# Swaps in a minibinder against 3-isopropylmalate dehydratase

Target, the Pseudomonas 3-isopropylmalate dehydratase large subunit (possibly one domain of it): MRSILAVLSLLALAGCSSVPSDEVQPVPEKRLLAYQQATAHSTQLTVERDTGFLGAGCFVAFSIDRQLVARIGASESASFHVPPGTHVVGIGIDEEGDGLCSKGYLRRELAVTLAAGETGRFRILSDNRIGYDIRQLD

Starting design, an 88-residue minibinder: MDELERIVDEEYEVVKKLGSPEGEVSIYPGDHDKLKEIRLIYDSETGKATFTFISKDGDTSQVTVNPEKFSDERIKELMLENLRDLVQ

Backbone model:
Amino acid sequence: MRSILAVLSLLALAGCSSVPSDEVQPVPEKRLLAYQQATAHSTQLTVERDTGFLGAGCFVAFSIDRQLVARIGASESASFHVPPGTHVVGIGIDEEGDGLCSKGYLRRELAVTLAAGETGRFRILSDNRIGYDIRQLD
Amino acid sequence: MDELERIVDEEYEVVKKLGSPEGEVSIYPGDHDKLKEIRLIYDSETGKATFTFISKDGDTSQVTVNPEKFSDERIKELMLENLRDLVQ
């Protein structure tokens, strides 16, 4: 009994993190705010948010070059058409969110270079130690 | 020169002198009333540097960049923009 309780306590101390979603849904058009039209020189940037569990009822603000371009829910994905070259992608608080969804502070940014013809792929994740993060996928 | 810009200039010079250090480097600018710490982690597998800015209130702002693909001036600009947002 005590050994089982000690193991359960250690499991409770282990960090909990989000996992990639098995089925992503597209972010609805009303929450896609920019870069939705391809141009002759554009390349593609995609982002997927994990199933998430920390703050899963809130949207995460997604920015490209410090411009808000989407409000992304858990298990959602979006694609954007950006020029090739350097970009800063980032996540922040959903300032239009209800209740606590618009409160607190979040800023995580990645400065990346996207070559012509390259699809930049990104993942929004969370865990109970670091909160939200954004990472580039290979 | 404003206080945050001076802090960025001074701390970036320290980062340049350290090169690509293994592990975490922490810098404590004691002369700012809202900024507690600047933290640097260099990931040798990806070649990316992560700057984490920590306010005295416990808020954190973070930017990750490959320093081989961005100029010193651009990296300092990203650092300054994150710091200004964090402590405004």

The site centers on a target strand running from Arg107 to Thr113, with Thr86, Val88, Gln136 and the loop residues Arg66 and Tyr105 nearby. The binder's strand 4 pairs with this strand, backbone to backbone, while its helix 2 reaches Arg66, Tyr105, Arg107 and Glu109.

All structures and outcomes here come from computation, and none is measured in an assay. Each mutant is built on and compared with the current lead, initially the starting design.

## D85F

The binder's Asp85, on helix 2, hydrogen-bonds to target Tyr105 and lies against target Arg107, forming a salt bridge. Relative to the current lead, D85F is predicted to strongly disfavor complex formation. No reliable pose emerges. Phenylalanine offers neither a charge nor a hydrogen-bonding group, which probably explains the loss.

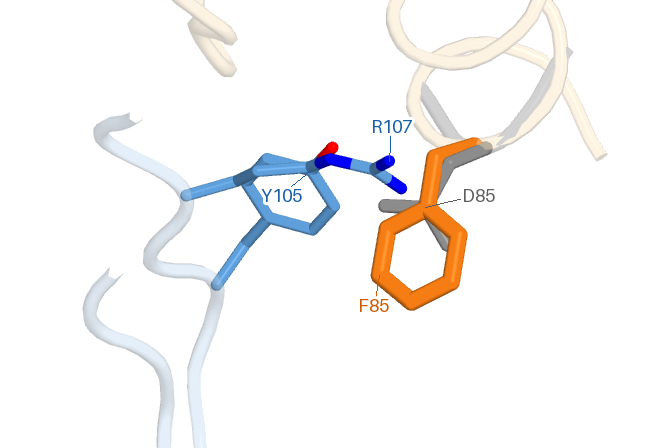
D85F overlaid on the lead's pose near Tyr105 and Arg107, with the old side chain gray, the new one orange and target residues blue. In every panel, a dashed line is a polar contact in that particular model; the discussion ignores those that don't recur across predictions.

## D85H

Histidine now replaces Asp85, the partner of target Tyr105 and Arg107. The mutant behaves in the model as a severely compromised binder, and its placement is uncertain. Histidine can hydrogen-bond but carries no negative charge, so polarity alone seems insufficient here.

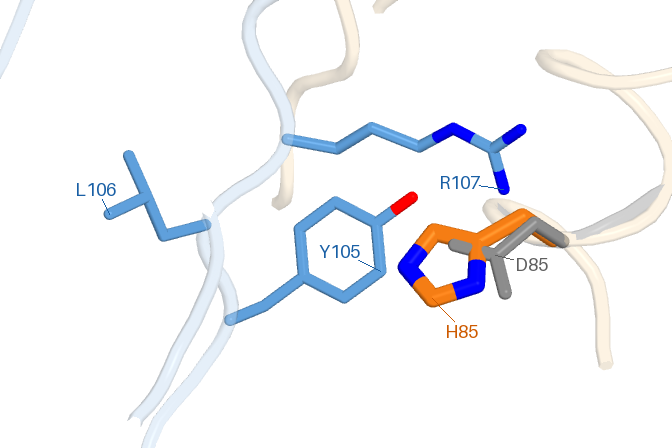
D85H overlaid on the lead's pose near target Tyr105, Leu106 and Arg107.

## D85Y

This swap puts a ring with a hydroxyl where Asp85 meets target Tyr105 and Arg107. Put simply, D85Y is expected to make the binder stick far less tightly. The complex is left unresolved. Aromatic rings can stack against arginine, but that apparently cannot replace a short, charged side chain at this spot.

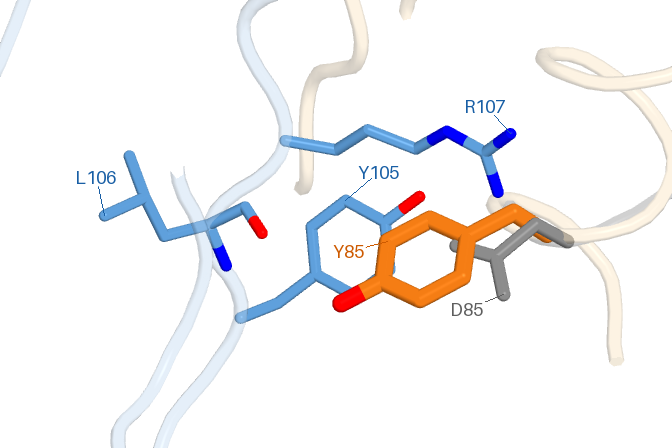
D85Y overlaid on the lead's pose beside target Tyr105, Leu106 and Arg107.

## L78W/L86I

Both positions lie on binder helix 2: Leu78 grazes target Arg66, Val88 and Ala111, and Leu86 rests against target Tyr105. Introducing L78W/L86I sharply lowers the predicted affinity, with no dependable pose. Tryptophan may crowd the interface, or isoleucine's branching near the backbone may spoil the fit to Tyr105. The pair cannot distinguish these possibilities.

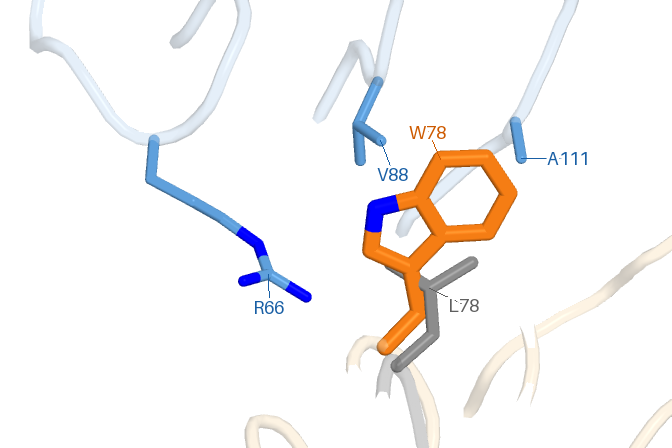
L78W overlaid on the lead's pose near target Arg66, Val88 and Ala111.

## Q62M/L78M

Gln62, on binder strand 4, makes backbone hydrogen bonds with target Arg107 and Glu109 and leans on target Arg108. Leu78 lightly brushes target Arg66, Val88 and Ala111. With Q62M/L78M, the modelled association deteriorates greatly, and no clear arrangement remains. Methionine could keep the backbone bonds, so the lost amide beside Arg108 or altered packing at 78 may be responsible.

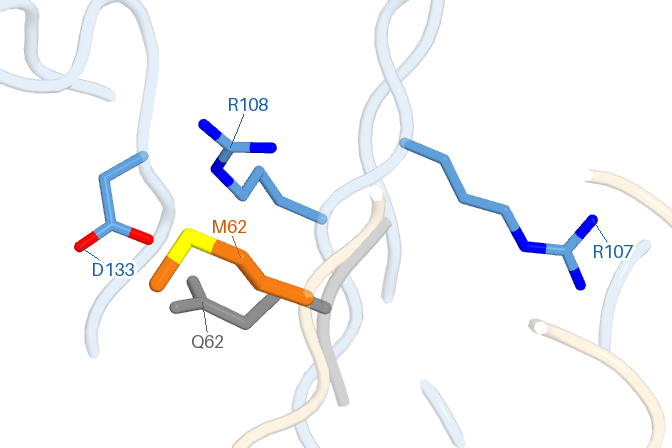
Q62M with target Arg107, Arg108 and Asp133.

## S61E

Ser61, on binder strand 4, sits against target Tyr105. Relative to the current lead, S61E seems to heavily disfavor the computed complex. The binder finds no convincing position. Despite the target's nearby arginines, a long, charged side chain may be hard to accommodate where little serine fits.

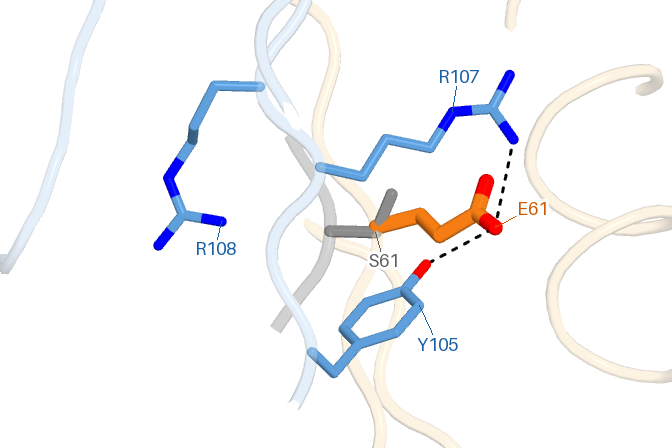
S61E with target Tyr105, Arg107 and Arg108.

## F70W/N82W

The binder's loop residue Phe70 covers target Thr86, Ala111 and Val112. Asn82, on helix 2, hydrogen-bonds to target Arg107 and Glu109 and also packs against the arginine. F70W/N82W is predicted to be a much poorer binder, with no trustworthy pose. Both swaps add bulk and one removes a bridging amide, so either could account for the result.

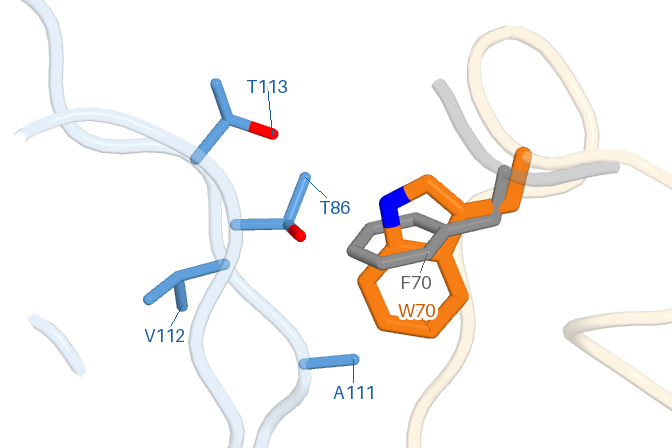
F70W overlaid on the lead's pose near target Thr86, Ala111, Val112 and Thr113.

## F70Y

This swap adds only a hydroxyl to Phe70, the ring lying over target Thr86, Ala111 and Val112. F70Y is expected to make the binder hold on far less tightly. Its docking becomes uncertain. The patch may lack room for a larger ring, or the hydroxyl may be buried without a partner.

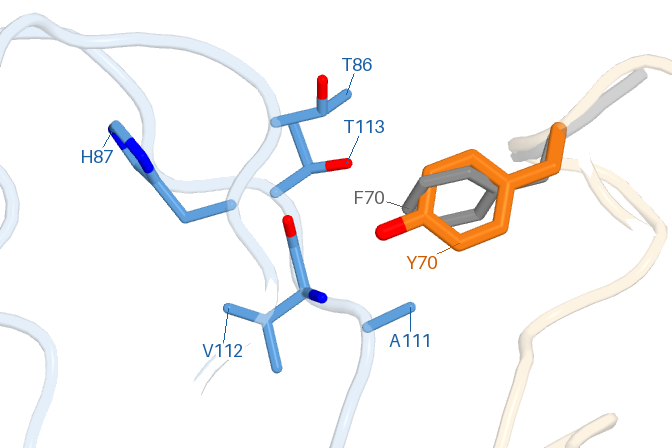
F70Y overlaid on the lead's pose near target Thr86, His87, Ala111, Val112 and Thr113.

## T64A/V65A

On binder strand 4, Thr64 forms backbone hydrogen bonds with target Glu109 and Ala111 and contacts target Leu110. Val65 rests on target Ala111. Introducing T64A/V65A keeps the predicted affinity about the same, and the lead is unchanged.

Ala64 retains the backbone bonds but loses the Leu110 contact, while Ala65 only skims Ala111. This stretch probably contributes mainly through strand pairing, which survives the trimming of its side chains.

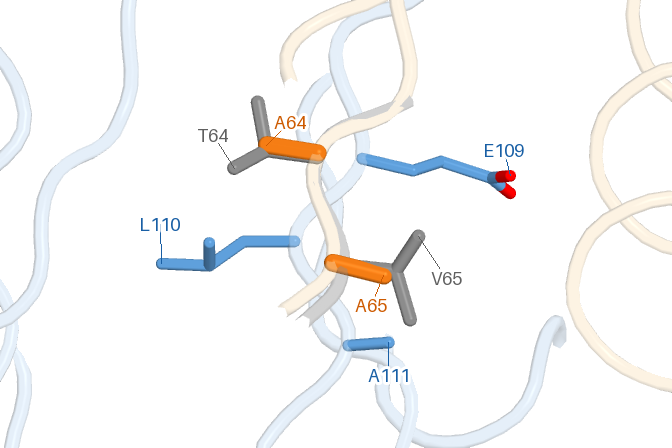
T64A/V65A with target Glu109, Leu110 and Ala111.

## V63K

Val63, in binder strand 4, packs against target Glu109. With V63K, the computed association falls off steeply, leaving no credible pose. Lysine might in principle pair with the glutamate. However, it also brings a charge near target Arg66 and gives up valine's compact, strand-favoring shape, which may cost more.

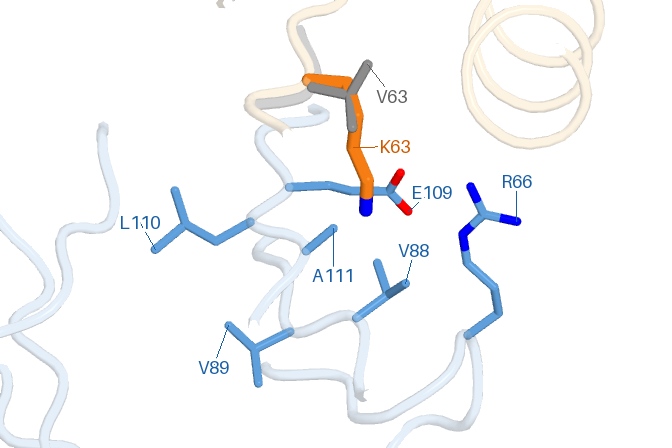
V63K overlaid on the lead's pose among target residues including Arg66, Val88 and Glu109.

## L78Y

Here the only change is at binder Leu78, which makes glancing contact with target Arg66, Val88 and Ala111. Relative to the current lead, L78Y is predicted to strongly disfavor complex formation. The binding geometry is unresolved. Light contact need not mean spare room, and a rigid ring with a polar tip may suit this partly nonpolar space poorly.

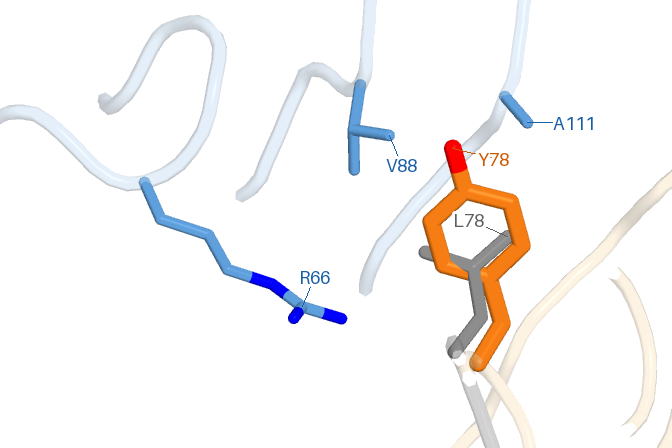
L78Y with target Arg66, Val88 and Ala111.

## R74L/D85E

On binder helix 2, Arg74 just reaches target Val88, while Asp85 bonds to target Tyr105 and Arg107. R74L/D85E behaves in the model as a greatly weakened binder, without a reliable pose. Glutamate preserves the charge, so aspartate's shorter reach may matter too, although the loss could equally come from R74L.

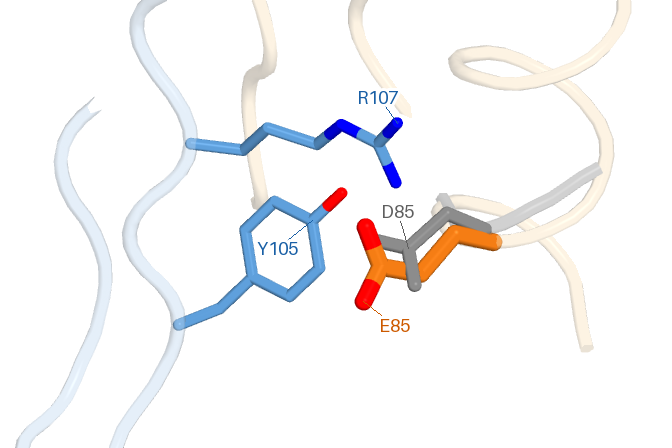
D85E overlaid on the lead's pose near target Tyr105 and Arg107.

## L86F

The binder's Leu86 lies against the ring of target Tyr105. Put simply, L86F is predicted to make the binder stick much less tightly. No well-defined complex results. Two aromatic rings can pack well, but this position seems to depend on leucine's size and shape as well as its hydrophobicity.

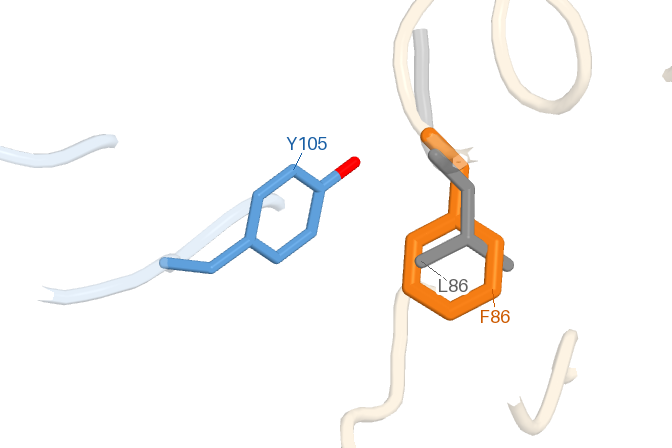
L86F overlaid on the lead's pose beside target Tyr105.

## D59G/N82R

Asp59, on binder strand 4, touches target Tyr105, and binder Asn82 hydrogen-bonds to target Arg107 and Glu109. Introducing D59G/N82R greatly lowers the expected affinity and leaves the pose in doubt. Glycine may loosen the strand, while arginine puts a long, positive side chain beside Arg107. Neither effect is isolated.

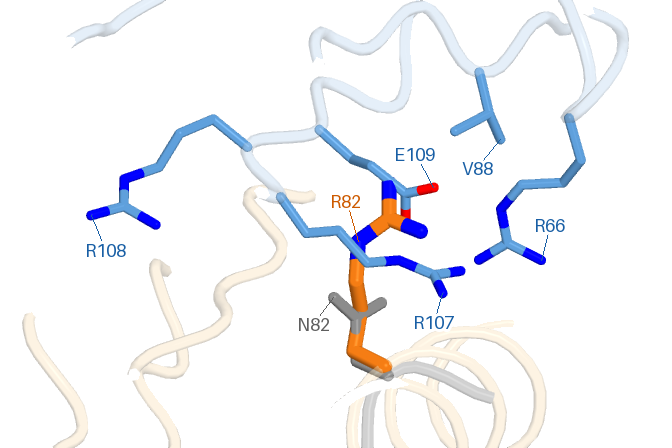
N82R overlaid on the lead's pose near target residues including Arg66, Arg107 and Glu109.

## P21D

Pro21, in binder helix 1, has no persistent contact with the target. With P21D, the predicted association improves greatly, and this mutant becomes the current lead.

Asp21 makes no lasting contact either, so the interface does not explain the gain. Replacing proline frees the backbone and restores an amide hydrogen, which might help the binder's own fold.

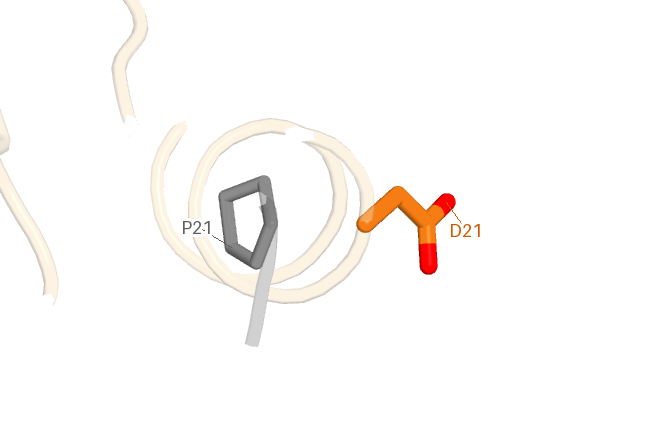
P21D, with no target residue close enough to be drawn.

## D59V/D85I

In the lead, now carrying P21D, Asp59 touches target Tyr105. Asp85 packs against target Tyr105 and Arg107, with a hydrogen bond to the first and a salt bridge to the second. Relative to this lead, D59V/D85I is predicted to strongly disfavor the complex, and no dependable pose appears. Losing the carboxylate at 85 is a likely cause, given the single swaps there, though D59V may contribute.

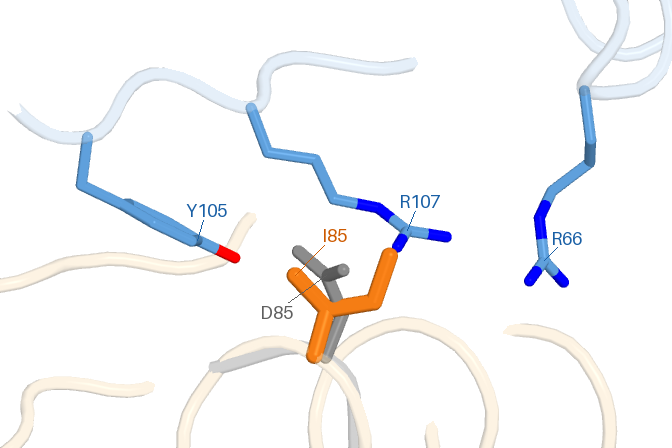
D85I overlaid on the lead's pose near target Arg66, Tyr105 and Arg107.

## V14K/T60E

Val14, in binder helix 1, makes no regular target contact. Thr60, on strand 4, hydrogen-bonds to target Arg108, including through the backbone. V14K/T60E behaves in the model as an improved binder and becomes the current lead, with P21D retained.

Lys14 stays clear of the target. Glu60 loses the hydrogen bonds and only brushes target Tyr105, Arg107 and Arg108, so direct contacts do not account for the gain. A negative charge near the arginines might help, as might lysine's preference for helices, but neither swap can be credited alone.

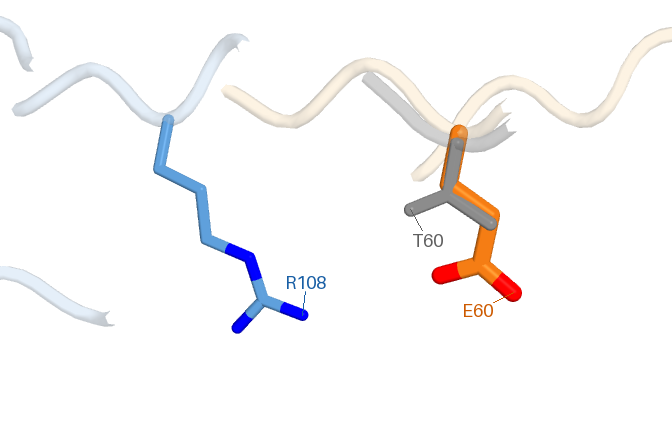
T60E with target Arg108.

## E81R

Glu81, on binder helix 2, lies against target Arg66 and forms a salt bridge with it. E81R is expected to make the binder stick less tightly, so the lead stands.

Arg81 still touches Arg66, but now two positive charges sit close together. The binder's Asp85 gains a salt bridge to Arg66 and loses its hydrogen bond to target Tyr105. Repulsion and this rearrangement plausibly explain the decline.

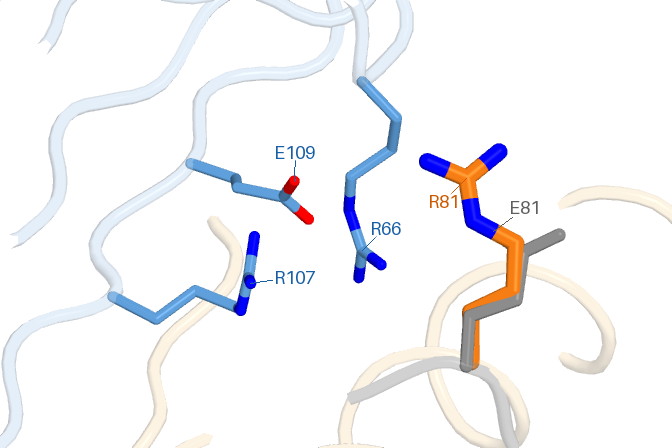
E81R with target Arg66, Arg107 and Glu109.

## R74Y/L78F

The binder's Arg74 grazes target Val88, and its Leu78 grazes target Arg66, Val88 and Ala111. Introducing R74Y/L78F lowers the predicted affinity, and the pair is not carried forward.

Tyr74 now rests on target Thr86, and Phe78 packs against target Arg66, Val88, Glu109 and Ala111. Meanwhile, binder Val63 loses contact with Glu109. A ring can evidently fit at 78 in this mutant, but the added packing may come at the expense of the neighboring strand.

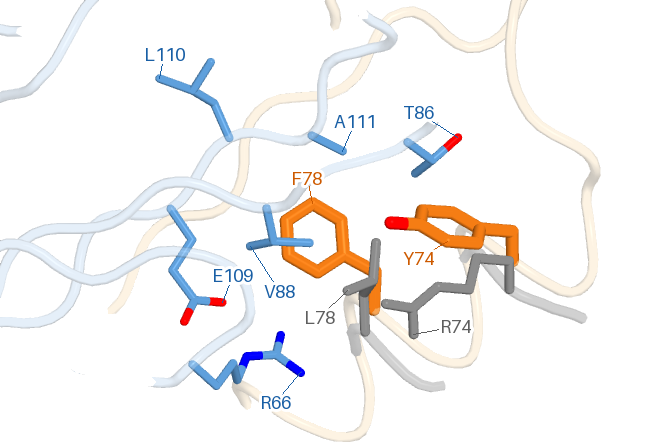
R74Y/L78F with target residues including Arg66, Thr86, Val88, Glu109 and Ala111.

## The resulting design

The best design overall carries V14K/P21D/T60E: MDELERIVDEEYEKVKKLGSDEGEVSIYPGDHDKLKEIRLIYDSETGKATFTFISKDGDESQVTVNPEKFSDERIKELMLENLRDLVQ

It is predicted to bind far better than the starting design, with a confidently modelled interface. Most original contacts persist, and binder Gln62 now hydrogen-bonds to target Arg108.

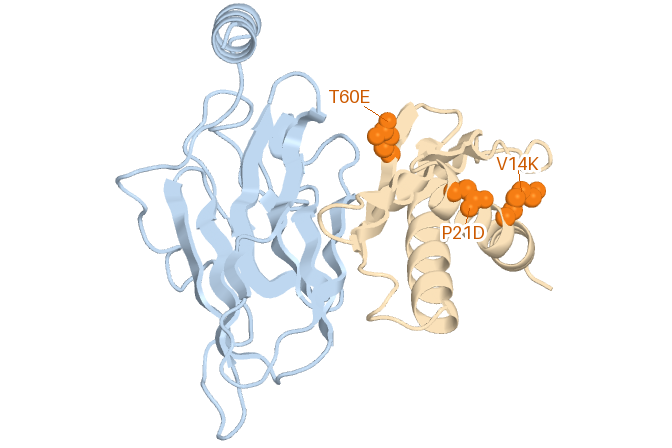
The whole complex, with the target pale blue, the binder pale orange and the side chains that differ from the start as orange spheres.

## What this target wants

The predictions favor a binder strand paired with target Arg107, Glu109 and Ala111 through the backbones of positions 62 and 64. Alanine is tolerated at 64 and 65 together, whereas small Ser61 and compact, nonpolar Val63 are preferred to the charged replacements tried. Binder Lys48 adds a hydrogen bond to target Gln136, though its importance is untested.

On helix 2, the predictions favor acids facing the target's arginines: Glu81 for Arg66, and Asp85 for Arg107 and neighboring Tyr105. The amide of Asn82 bridges target Arg107 and Glu109, but is only ever changed alongside another swap. For nonpolar packing, the preferred binder residues are Phe70 over target Thr86, Ala111 and Val112, Leu86 against target Tyr105, and Leu78 near target Val88.

The changes to avoid are larger rings at binder positions 70, 78 and 86, loss of the acid at 85, and a positive charge at 81. The computed gains come with swaps that make little or no target contact, so the predictions favor preserving the central interface while exploring its edge and the binder's own scaffold.